Nanobody replacements against a Bradyrhizobium phage tail assembly protein

The starting design is a nanobody (VHH) with no reliably predicted position on its target, a phage tail assembly protein from Bradyrhizobium. Every structure and outcome here is a computed view of the interface, not a lab measurement.

Target sequence: MADGENLNGTAAEPKPAAAPDDKIRITLDKQVVAHGEKISELVFREPTGADIEAAGVPATIDFSVDPPRIAFNQREMSAMMVQLAGVPPSTIKNLSSQDWINAAWRLSRFFVPRLTI

Starting nanobody: EVQLVESGGGVVQPGGSLRLSCAASGFTLDLTNMYWYRQAAGIERELIARISYRGATSYVDSVKGRFTISRDNSENTMYLQMNSLRAEDTGLYYCAKYGWDYDDPRFVLIWGQGTLVTVSS

The two are predicted to dock like this:
Amino acid sequence: MADGENLNGTAAEPKPAAAPDDKIRITLDKQVVAHGEKISELVFREPTGADIEAAGVPATIDFSVDPPRIAFNQREMSAMMVQLAGVPPSTIKNLSSQDWINAAWRLSRFFVPRLTI
Amino acid sequence: EVQLVESGGGVVQPGGSLRLSCAASGFTLDLTNMYWYRQAAGIERELIARISYRGATSYVDSVKGRFTISRDNSENTMYLQMNSLRAEDTGLYYCAKYGWDYDDPRFVLIWGQGTLVTVSS
């Protein structure tokens, strides 16, 4: 099984290669360990319906405040990160708070309606 | 592209009525909170009315009882019914919503071009 650093060709169903900017890449402020190696980047593929079935819908917009905010379900978001990056859960658990929040914000585009152009 | 187009402004006498429209495109109007602002010459825009995505309304004190915000979701259009107009209601009226960029996580207000309301005898 390939590790989560942008490797394809695992035993899982292959996904066609996307253009270079189709994946979400997060440069980490603090290195973490994935599959025994230190990494400074998380790379997330686009989720499918199966990912939502497995992890849930990890982000919503909270319009009860002004300006609105994105509200995360933290457990579902971490599970989604594990699935989309192909890293062990410990990798996500060991992210700095700022790295976790930045990744969650970037992933929110897949789960909330577009409210901009 | 998100667009907001205000219309319905004009010249009206004190005590008169006017209905403003805000035609929305590029988003579904009842999935977000919507706002009416106004700007008199030489001062900052002020919030005057709000309708939440669930339809709850609120108003600043200066317009309560005279102005009514509403929407027609089938037309994707918001309205401001203005009654008992006063000279101090003269100004440029804008509809607005919050937007954001997924790559720049800031909420900012998106505005239309405005529609002019003039209350004069």

Numbering runs sequentially along each chain, not by an antibody scheme. Replacements are always in the binder, and each step is built on and compared with the best design so far, called the reference.

Step 1. Introduce p.Trp100Tyr/p.Tyr102Phe/p.Val108Glu and what you get is an improvement in predicted binding. The nanobody now has a defined pose. In CDR3, Tyr100 lies against target Ile70, Trp105 and Ile117 and hydrogen bonds to Ser108, while binder Phe102 meets target Arg109, Val112 and Ile117. Binder Glu108 makes no lasting contact. Aromatic rings plausibly suit this largely nonpolar patch, though the credit cannot be divided. All three replacements carry forward.

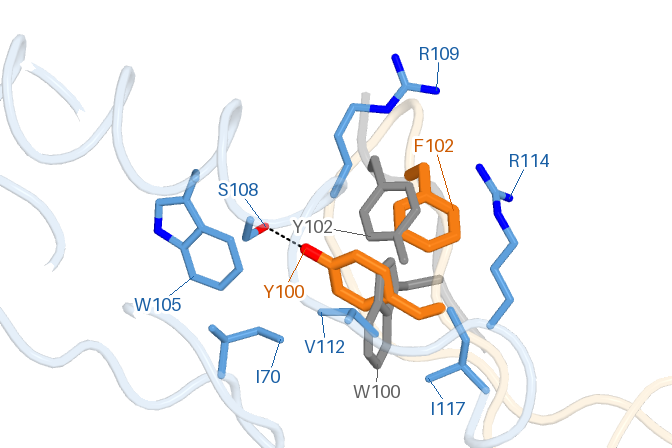
Replacements p.Trp100Tyr/p.Tyr102Phe, with old side chains in gray, new ones in orange and target residues, including Ile70, Trp105, Arg109 and Ile117, in blue. These views use one predicted model apiece and draw its polar contacts as dashes; the text counts only contacts that most of the models share.

Step 2. When introduced into this binder, p.Phe27Asn/p.Arg50Tyr/p.Phe107Met severely impairs predicted binding. No dependable pose remains, so the old contacts are the only guide. Arg50 in CDR2 forms a salt bridge with target Asp66, Phe107 in CDR3 covers target Ile61, Pro68, Arg69 and Ile70, and Phe27 in CDR1 only grazes target Leu115. Losing the charge, the well-packed ring or both is the likely cost.

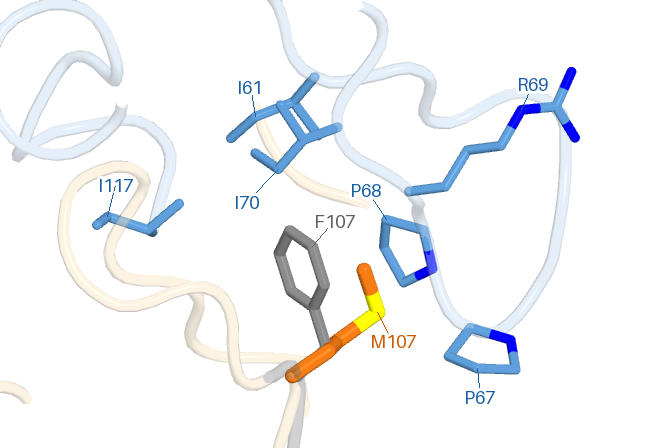
Replacement p.Phe107Met, laid onto the reference pose beside target Ile61, Pro68, Arg69 and Ile70.

Step 3. With p.Tyr98Phe/p.Tyr100Lys/p.Phe102Ile, this binder is predicted to grip the target far worse, and its placement becomes uncertain. In the reference, binder Tyr98 rests on the target's loop residues Pro67 and Pro68, and phenylalanine would keep that ring. The other changes are more drastic: lysine brings a charge to a mostly nonpolar patch, and isoleucine trades a flat ring for a branched chain. Any of the three could contribute.

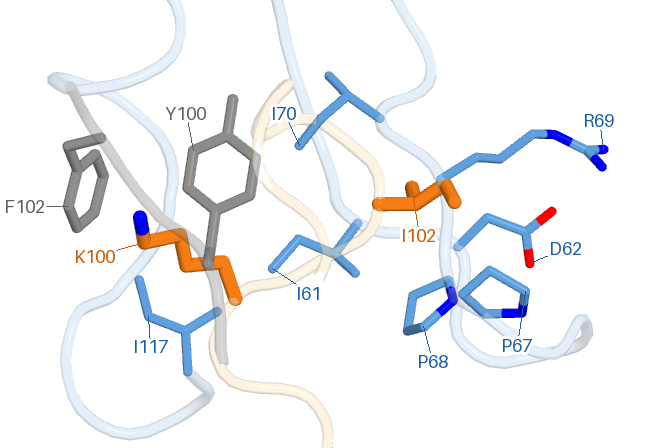
Replacements p.Tyr100Lys/p.Phe102Ile, overlaid on the reference pose with target Ile61, Pro68, Ile70 and Ile117.

Step 4. Predicted affinity after p.Leu31Tyr/p.Phe102Ile/p.Phe107Leu: greatly reduced. The variant finds no convincing pose. In the reference, Leu31 of CDR1 sits against target Leu115 and Thr116, where tyrosine may be too bulky. Both CDR3 replacements stay hydrophobic but give up a ring, which suggests that shape and surface area matter as well as greasiness.

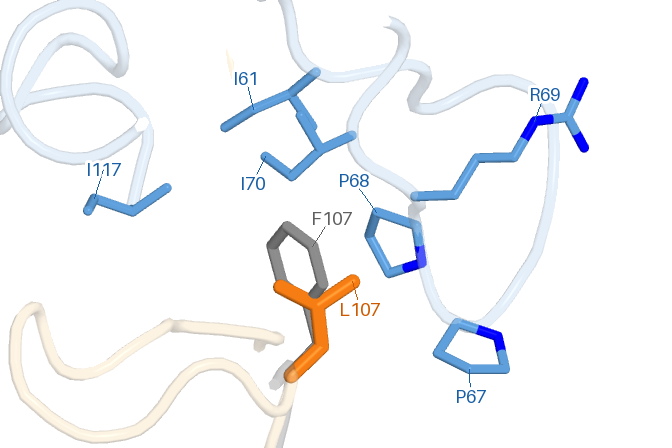
Replacement p.Phe107Leu, placed on the reference pose near target Ile61, Pro68, Arg69 and Ile70.

Step 5. Introduce p.Asn33Ile/p.Arg50Val/p.Phe102Asn and you get a steep decline in predicted binding, again without a trustworthy pose. In the reference, Asn33 of CDR1 hydrogen bonds to target Asp66 and the backbone of Phe63. Isoleucine cannot offer those side-chain bonds, nor can valine replace the salt bridge from binder Arg50. Meanwhile, Asn102 puts a small polar group where a ring meets target Val112 and Ile117. The chemistry seems mismatched at both sites.

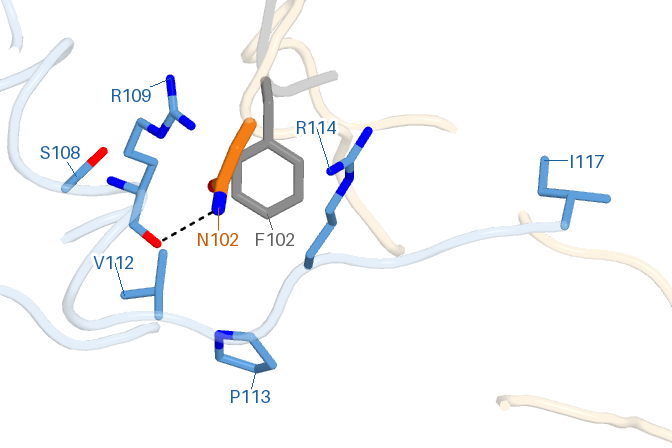
Replacement p.Phe102Asn with target Ser108, Arg109, Val112 and Ile117.

Step 6. When introduced into this binder, p.Thr28Ala/p.Thr32Val/p.Phe107Trp has about no effect on predicted binding. Ala28 keeps the hydrogen bond to target Leu115, since it runs between backbones. Val32 touches target Thr116 as well as Phe63. Trp107 trades target Arg69 for Pro67 and hydrogen bonds to the Pro68 backbone, while binder Tyr100 loses its bond to target Ser108. Gains and losses may cancel, and the step 1 design remains the reference.

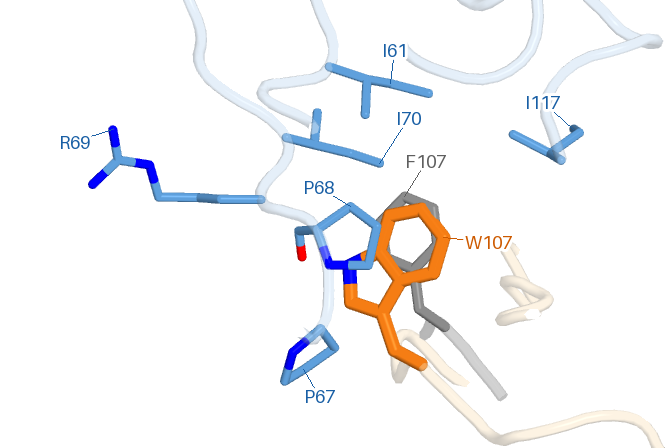
Replacement p.Phe107Trp beside target Ile61, Pro67, Pro68 and Ile70.

Step 7. With p.Gly26Ala/p.Tyr98Pro, the modelled grip on the target is far worse. The nanobody can no longer be placed with confidence. Proline removes the ring that lies on target Pro67 and Pro68 and also restricts the CDR3 backbone, making it the likelier cause. Binder Gly26 hardly reaches target Leu115, but glycine can matter for loop shape, so that replacement cannot be ruled out.

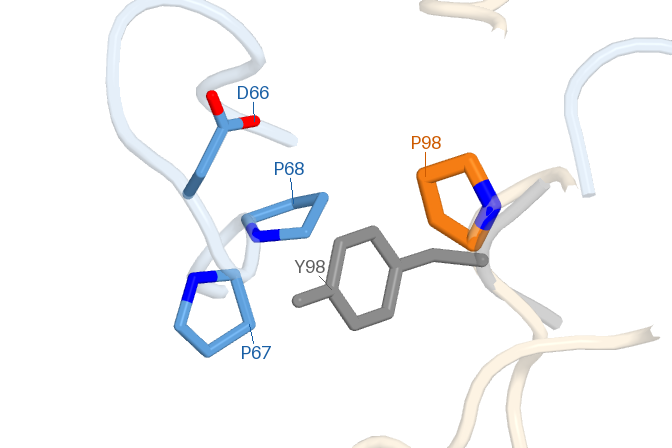
Replacement p.Tyr98Pro, superimposed on the reference pose with target Asp66, Pro67 and Pro68.

Step 8. Computed affinity after p.Thr32Val/p.Tyr100Val: improved. Val32 swaps a hydroxyl for a methyl beside target Phe63 and again reaches Thr116. Val100 keeps only target Ile117, giving up Ile70, Trp105 and the bond to Ser108. Elsewhere, binder Asp103 now meets target Arg106, and binder Phe107 meets target Trp105. A smaller residue at 100 may let its neighbours settle against the target's helix, so lost contacts at one position need not be a net loss. This pair joins the reference.

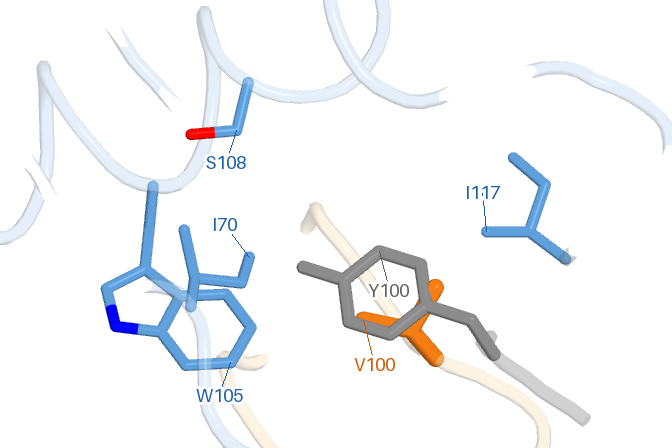
Replacement p.Tyr100Val with target Ile70, Trp105, Ser108 and Ile117.

Step 9. Introduce p.Tyr53Arg/p.Arg54Glu/p.Pro105Phe and the result is better predicted binding. Binder Pro105 touches only target Trp105, whereas phenylalanine spreads across Asn102, Trp105 and Arg106 of that helix. In CDR2, Arg53 lies on target Phe63 as tyrosine does, and position 54 has no consistent contact before or after. The broader helix coverage is the most visible explanation, though it is not tested alone. This variant becomes the reference.

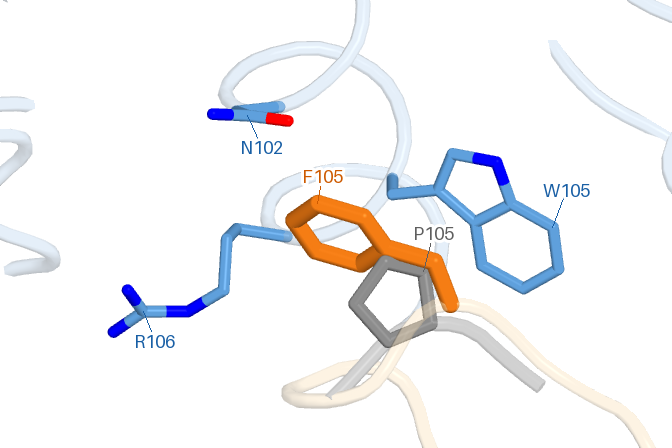
Replacement p.Pro105Phe against target Asn102, Trp105 and Arg106.

Step 10. When introduced into this binder, p.Gly26Tyr/p.Tyr35Thr impairs modelled binding. Tyr35 in CDR1 both leans on target Asp66 and hydrogen bonds to it, and threonine appears too short to do either. Position 26 still only brushes target Leu115. Binder Asn33 and Tyr98 gain contacts with Asp66, and binder Lys97 bonds to the backbone of target Thr116. That apparently fails to compensate, as binder Arg53 also leaves target Phe63, and binder Phe102 and Phe107 leave target Ile70.

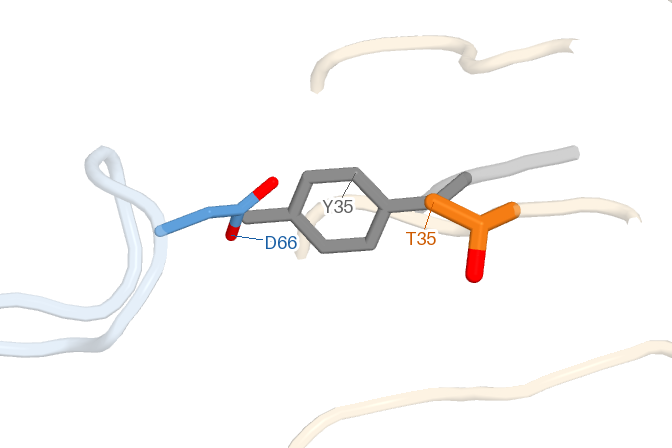
Replacement p.Tyr35Thr next to target Asp66.

Step 11. With p.Thr28Val/p.Arg53Met, this binder is expected to grip the target worse. Val28 keeps the backbone bond to target Leu115 and adds packing there, and binder Asn33 gains a bond to target Asp66. However, Met53 scarcely reaches target Phe63, and binder Phe102 loses target Ile70. Those losses may outweigh the gains, but the contacts give no clear answer.

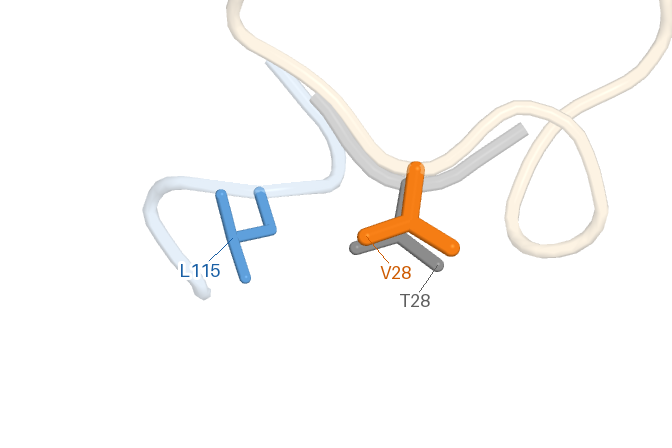
Replacement p.Thr28Val next to target Leu115.

Step 12. Predicted affinity after p.Ser58Thr/p.Val100Tyr/p.Phe107Trp: reduced. Tyr100 regains target Ile70 and forms a backbone bond with Ile117. Trp107 picks up target Pro67 and a bond to the Pro68 backbone, but drops Arg69, Ile70 and Trp105. Position 58 has no stable contact either way. Binder Asp103 loses its salt bridge to target Arg106, and binder Phe105 loses target Asn102, so the extra bulk may ease CDR3 away from the helix.

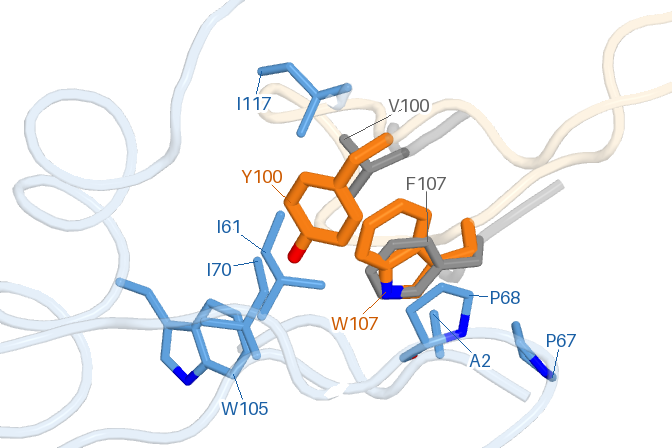
Replacements p.Val100Tyr/p.Phe107Trp, with the old binder laid onto the new pose, near target Ile61, Pro68, Ile70, Trp105 and Ile117.

Step 13. Introduce p.Gly99Gln/p.Val100Tyr and what you get is a large decline in computed binding. Gln99 hydrogen bonds to the backbone of target Ile117, where glycine has no regular contact, and Tyr100 bonds to that backbone too. Yet binder Phe102 loses target Ile70, Ser108 and Val112. Enlarging these positions probably reshapes the loop, buying hydrogen bonds at the price of more valuable packing.

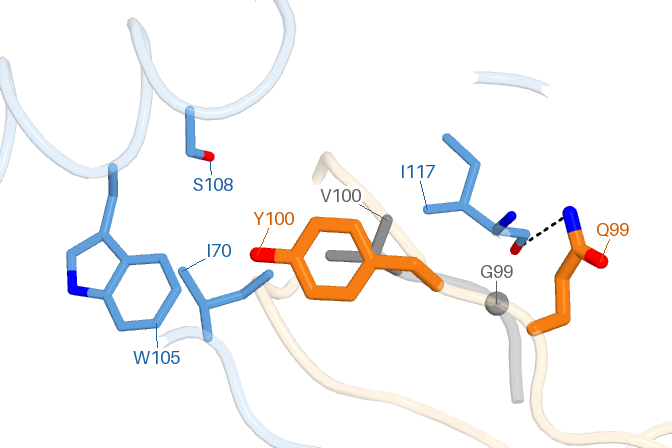
Replacements p.Gly99Gln/p.Val100Tyr with target Ile70, Trp105, Ser108 and Ile117.

Step 14. When introduced into this binder, p.Tyr35Val/p.Phe105Leu/p.Phe107Leu badly impairs predicted binding. Val35 loses the hold on target Asp66. Leu105 keeps target Asn102 and Trp105 but misses Arg106, and Leu107 retains only target Pro68 from the broad patch that phenylalanine covers. Each smaller side chain reaches less of the target, which plausibly adds up to the large drop.

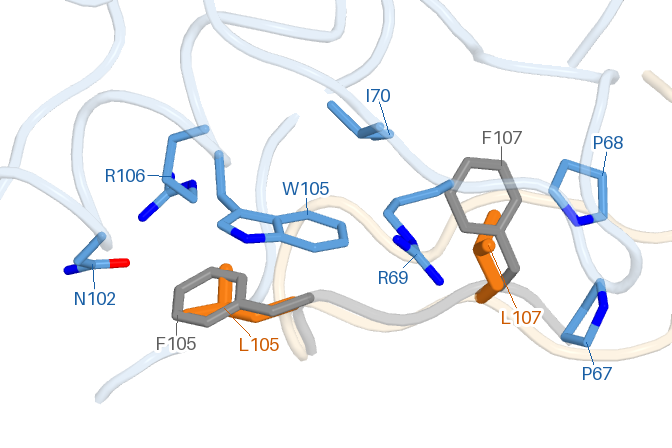
Replacements p.Phe105Leu/p.Phe107Leu with target Pro68, Ile70, Asn102, Trp105 and Arg106.

Step 15. With p.Phe27Met/p.Val32Trp, the predicted grip is much worse. Met27 stays at the fringe, skimming target Leu115 and Thr116. Trp32 keeps target Phe63 but exchanges Thr116 for Ile61. Around it, binder Leu31 loses target Thr116, binder Asn33 loses its bond to the Phe63 backbone, and binder Val100 loses target Ile117. The pattern suggests that tryptophan crowds a space where valine fits.

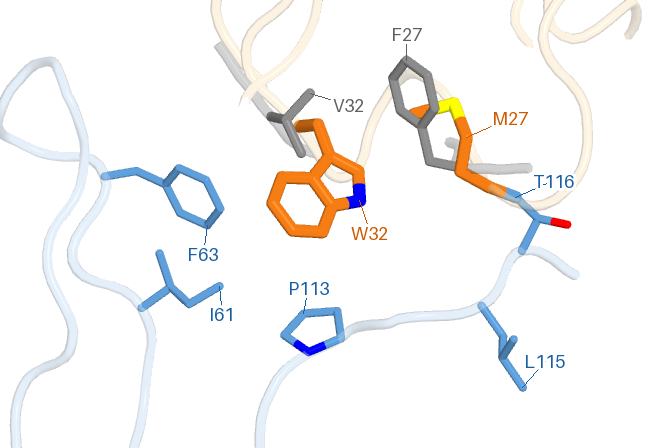
Replacements p.Phe27Met/p.Val32Trp with target Ile61, Phe63, Leu115 and Thr116.

Step 16. Modelled affinity after p.Arg53Trp/p.Asp103Tyr: sharply reduced. Trp53 still rests on target Phe63, so the clearer change is in CDR3. Asp103 forms salt bridges with target Arg106 and Arg109, about a helical turn apart, whereas neutral Tyr103 merely lies against target Lys15 and Arg106. Losing the charge pairing is the likeliest explanation.

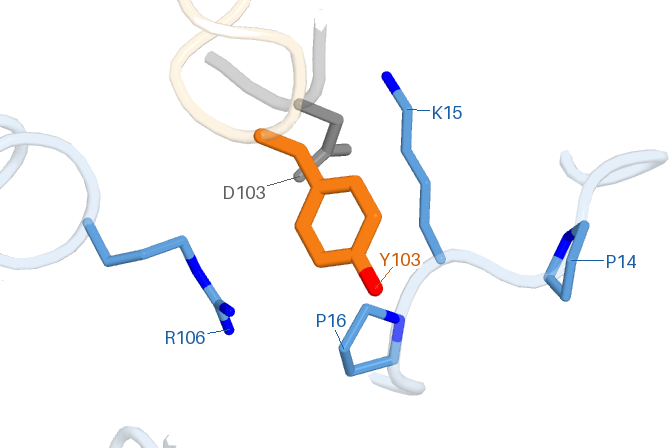
Replacement p.Asp103Tyr, with the old binder overlaid on the new pose, beside target Lys15 and Arg106.

Step 17. Introduce p.Phe102Ala/p.Asp103Tyr/p.Arg106Asn and you get a major decline in predicted binding. Phe102 is surrounded by target Ile70, Trp105, Ser108, Arg109, Val112 and Ile117, while alanine just grazes Arg109. Tyr103 holds no steady contact, and binder position 106 loses its faint touch on target Trp105. The pose moves: binder Phe105 leaves target Asn102 and gains Ile70 and Ser108, and even binder Thr28 loses its bond to target Leu115. Removing the ring and its neighbouring charge together probably unmoors CDR3.

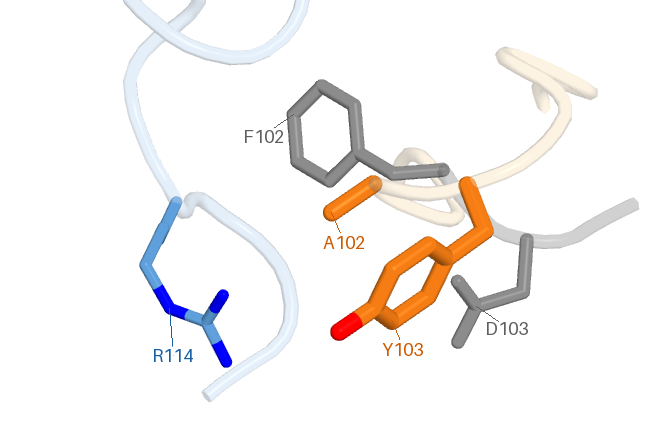
Replacements p.Phe102Ala/p.Asp103Tyr, with the old binder superimposed on the new pose, near target Arg114.

The best design overall is the one from step 9, which carries the replacements of steps 1, 8 and 9. Relative to the start it is p.Thr32Val/p.Tyr53Arg/p.Arg54Glu/p.Trp100Val/p.Tyr102Phe/p.Pro105Phe/p.Val108Glu. It is predicted to bind far better, with a confidently modelled interface.

Final nanobody: EVQLVESGGGVVQPGGSLRLSCAASGFTLDLVNMYWYRQAAGIERELIARISREGATSYVDSVKGRFTISRDNSENTMYLQMNSLRAEDTGLYYCAKYGVDFDDFRFELIWGQGTLVTVSS

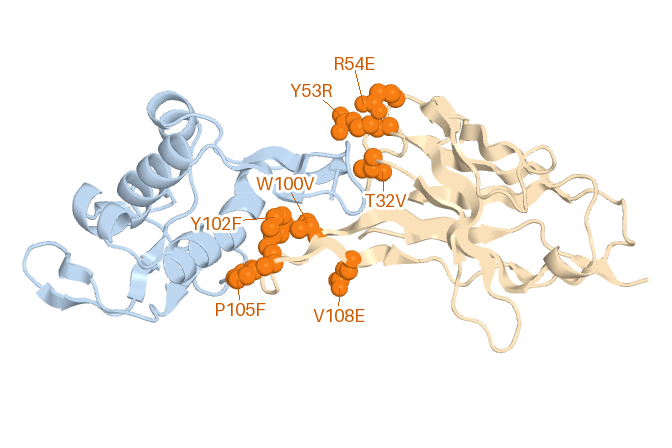
The whole final complex, with the target in pale blue, the binder in pale orange and side chains that differ from the start as orange spheres.

So what does this target want from a binder? Replacements always come in groups here, so preferences at single positions are inferences. In CDR3, the predictions favor phenylalanine at 102 among target Ile70, Trp105, Val112 and Ile117, at 105 along the target's helix, and at 107 over target Ile61 and Pro68 to Ile70. They also favor Tyr98 on the target's two loop prolines, a negative charge at 103 facing target Arg106 and Arg109, and compact Gly99 and Val100.

In CDR1 and CDR2, the predictions favor polar partners for the target's loop: Tyr35 and Arg50 for its Asp66, and Asn33 for its Phe63 backbone. Binder Val32 and Arg53 lie against that phenylalanine, binder Leu31 covers target Leu115 and Thr116, and binder position 28 contributes through its backbone.

The predictions argue against swapping the interface rings for smaller or aliphatic side chains, removing the charge at binder position 50 or 103, and adding bulk at 32, 99 or 100. Tryptophan at 107 shows no advantage in the combinations tried. Judge any new hydrogen bond by what happens around it, because several variants gain one, lose packing elsewhere and are predicted to bind worse.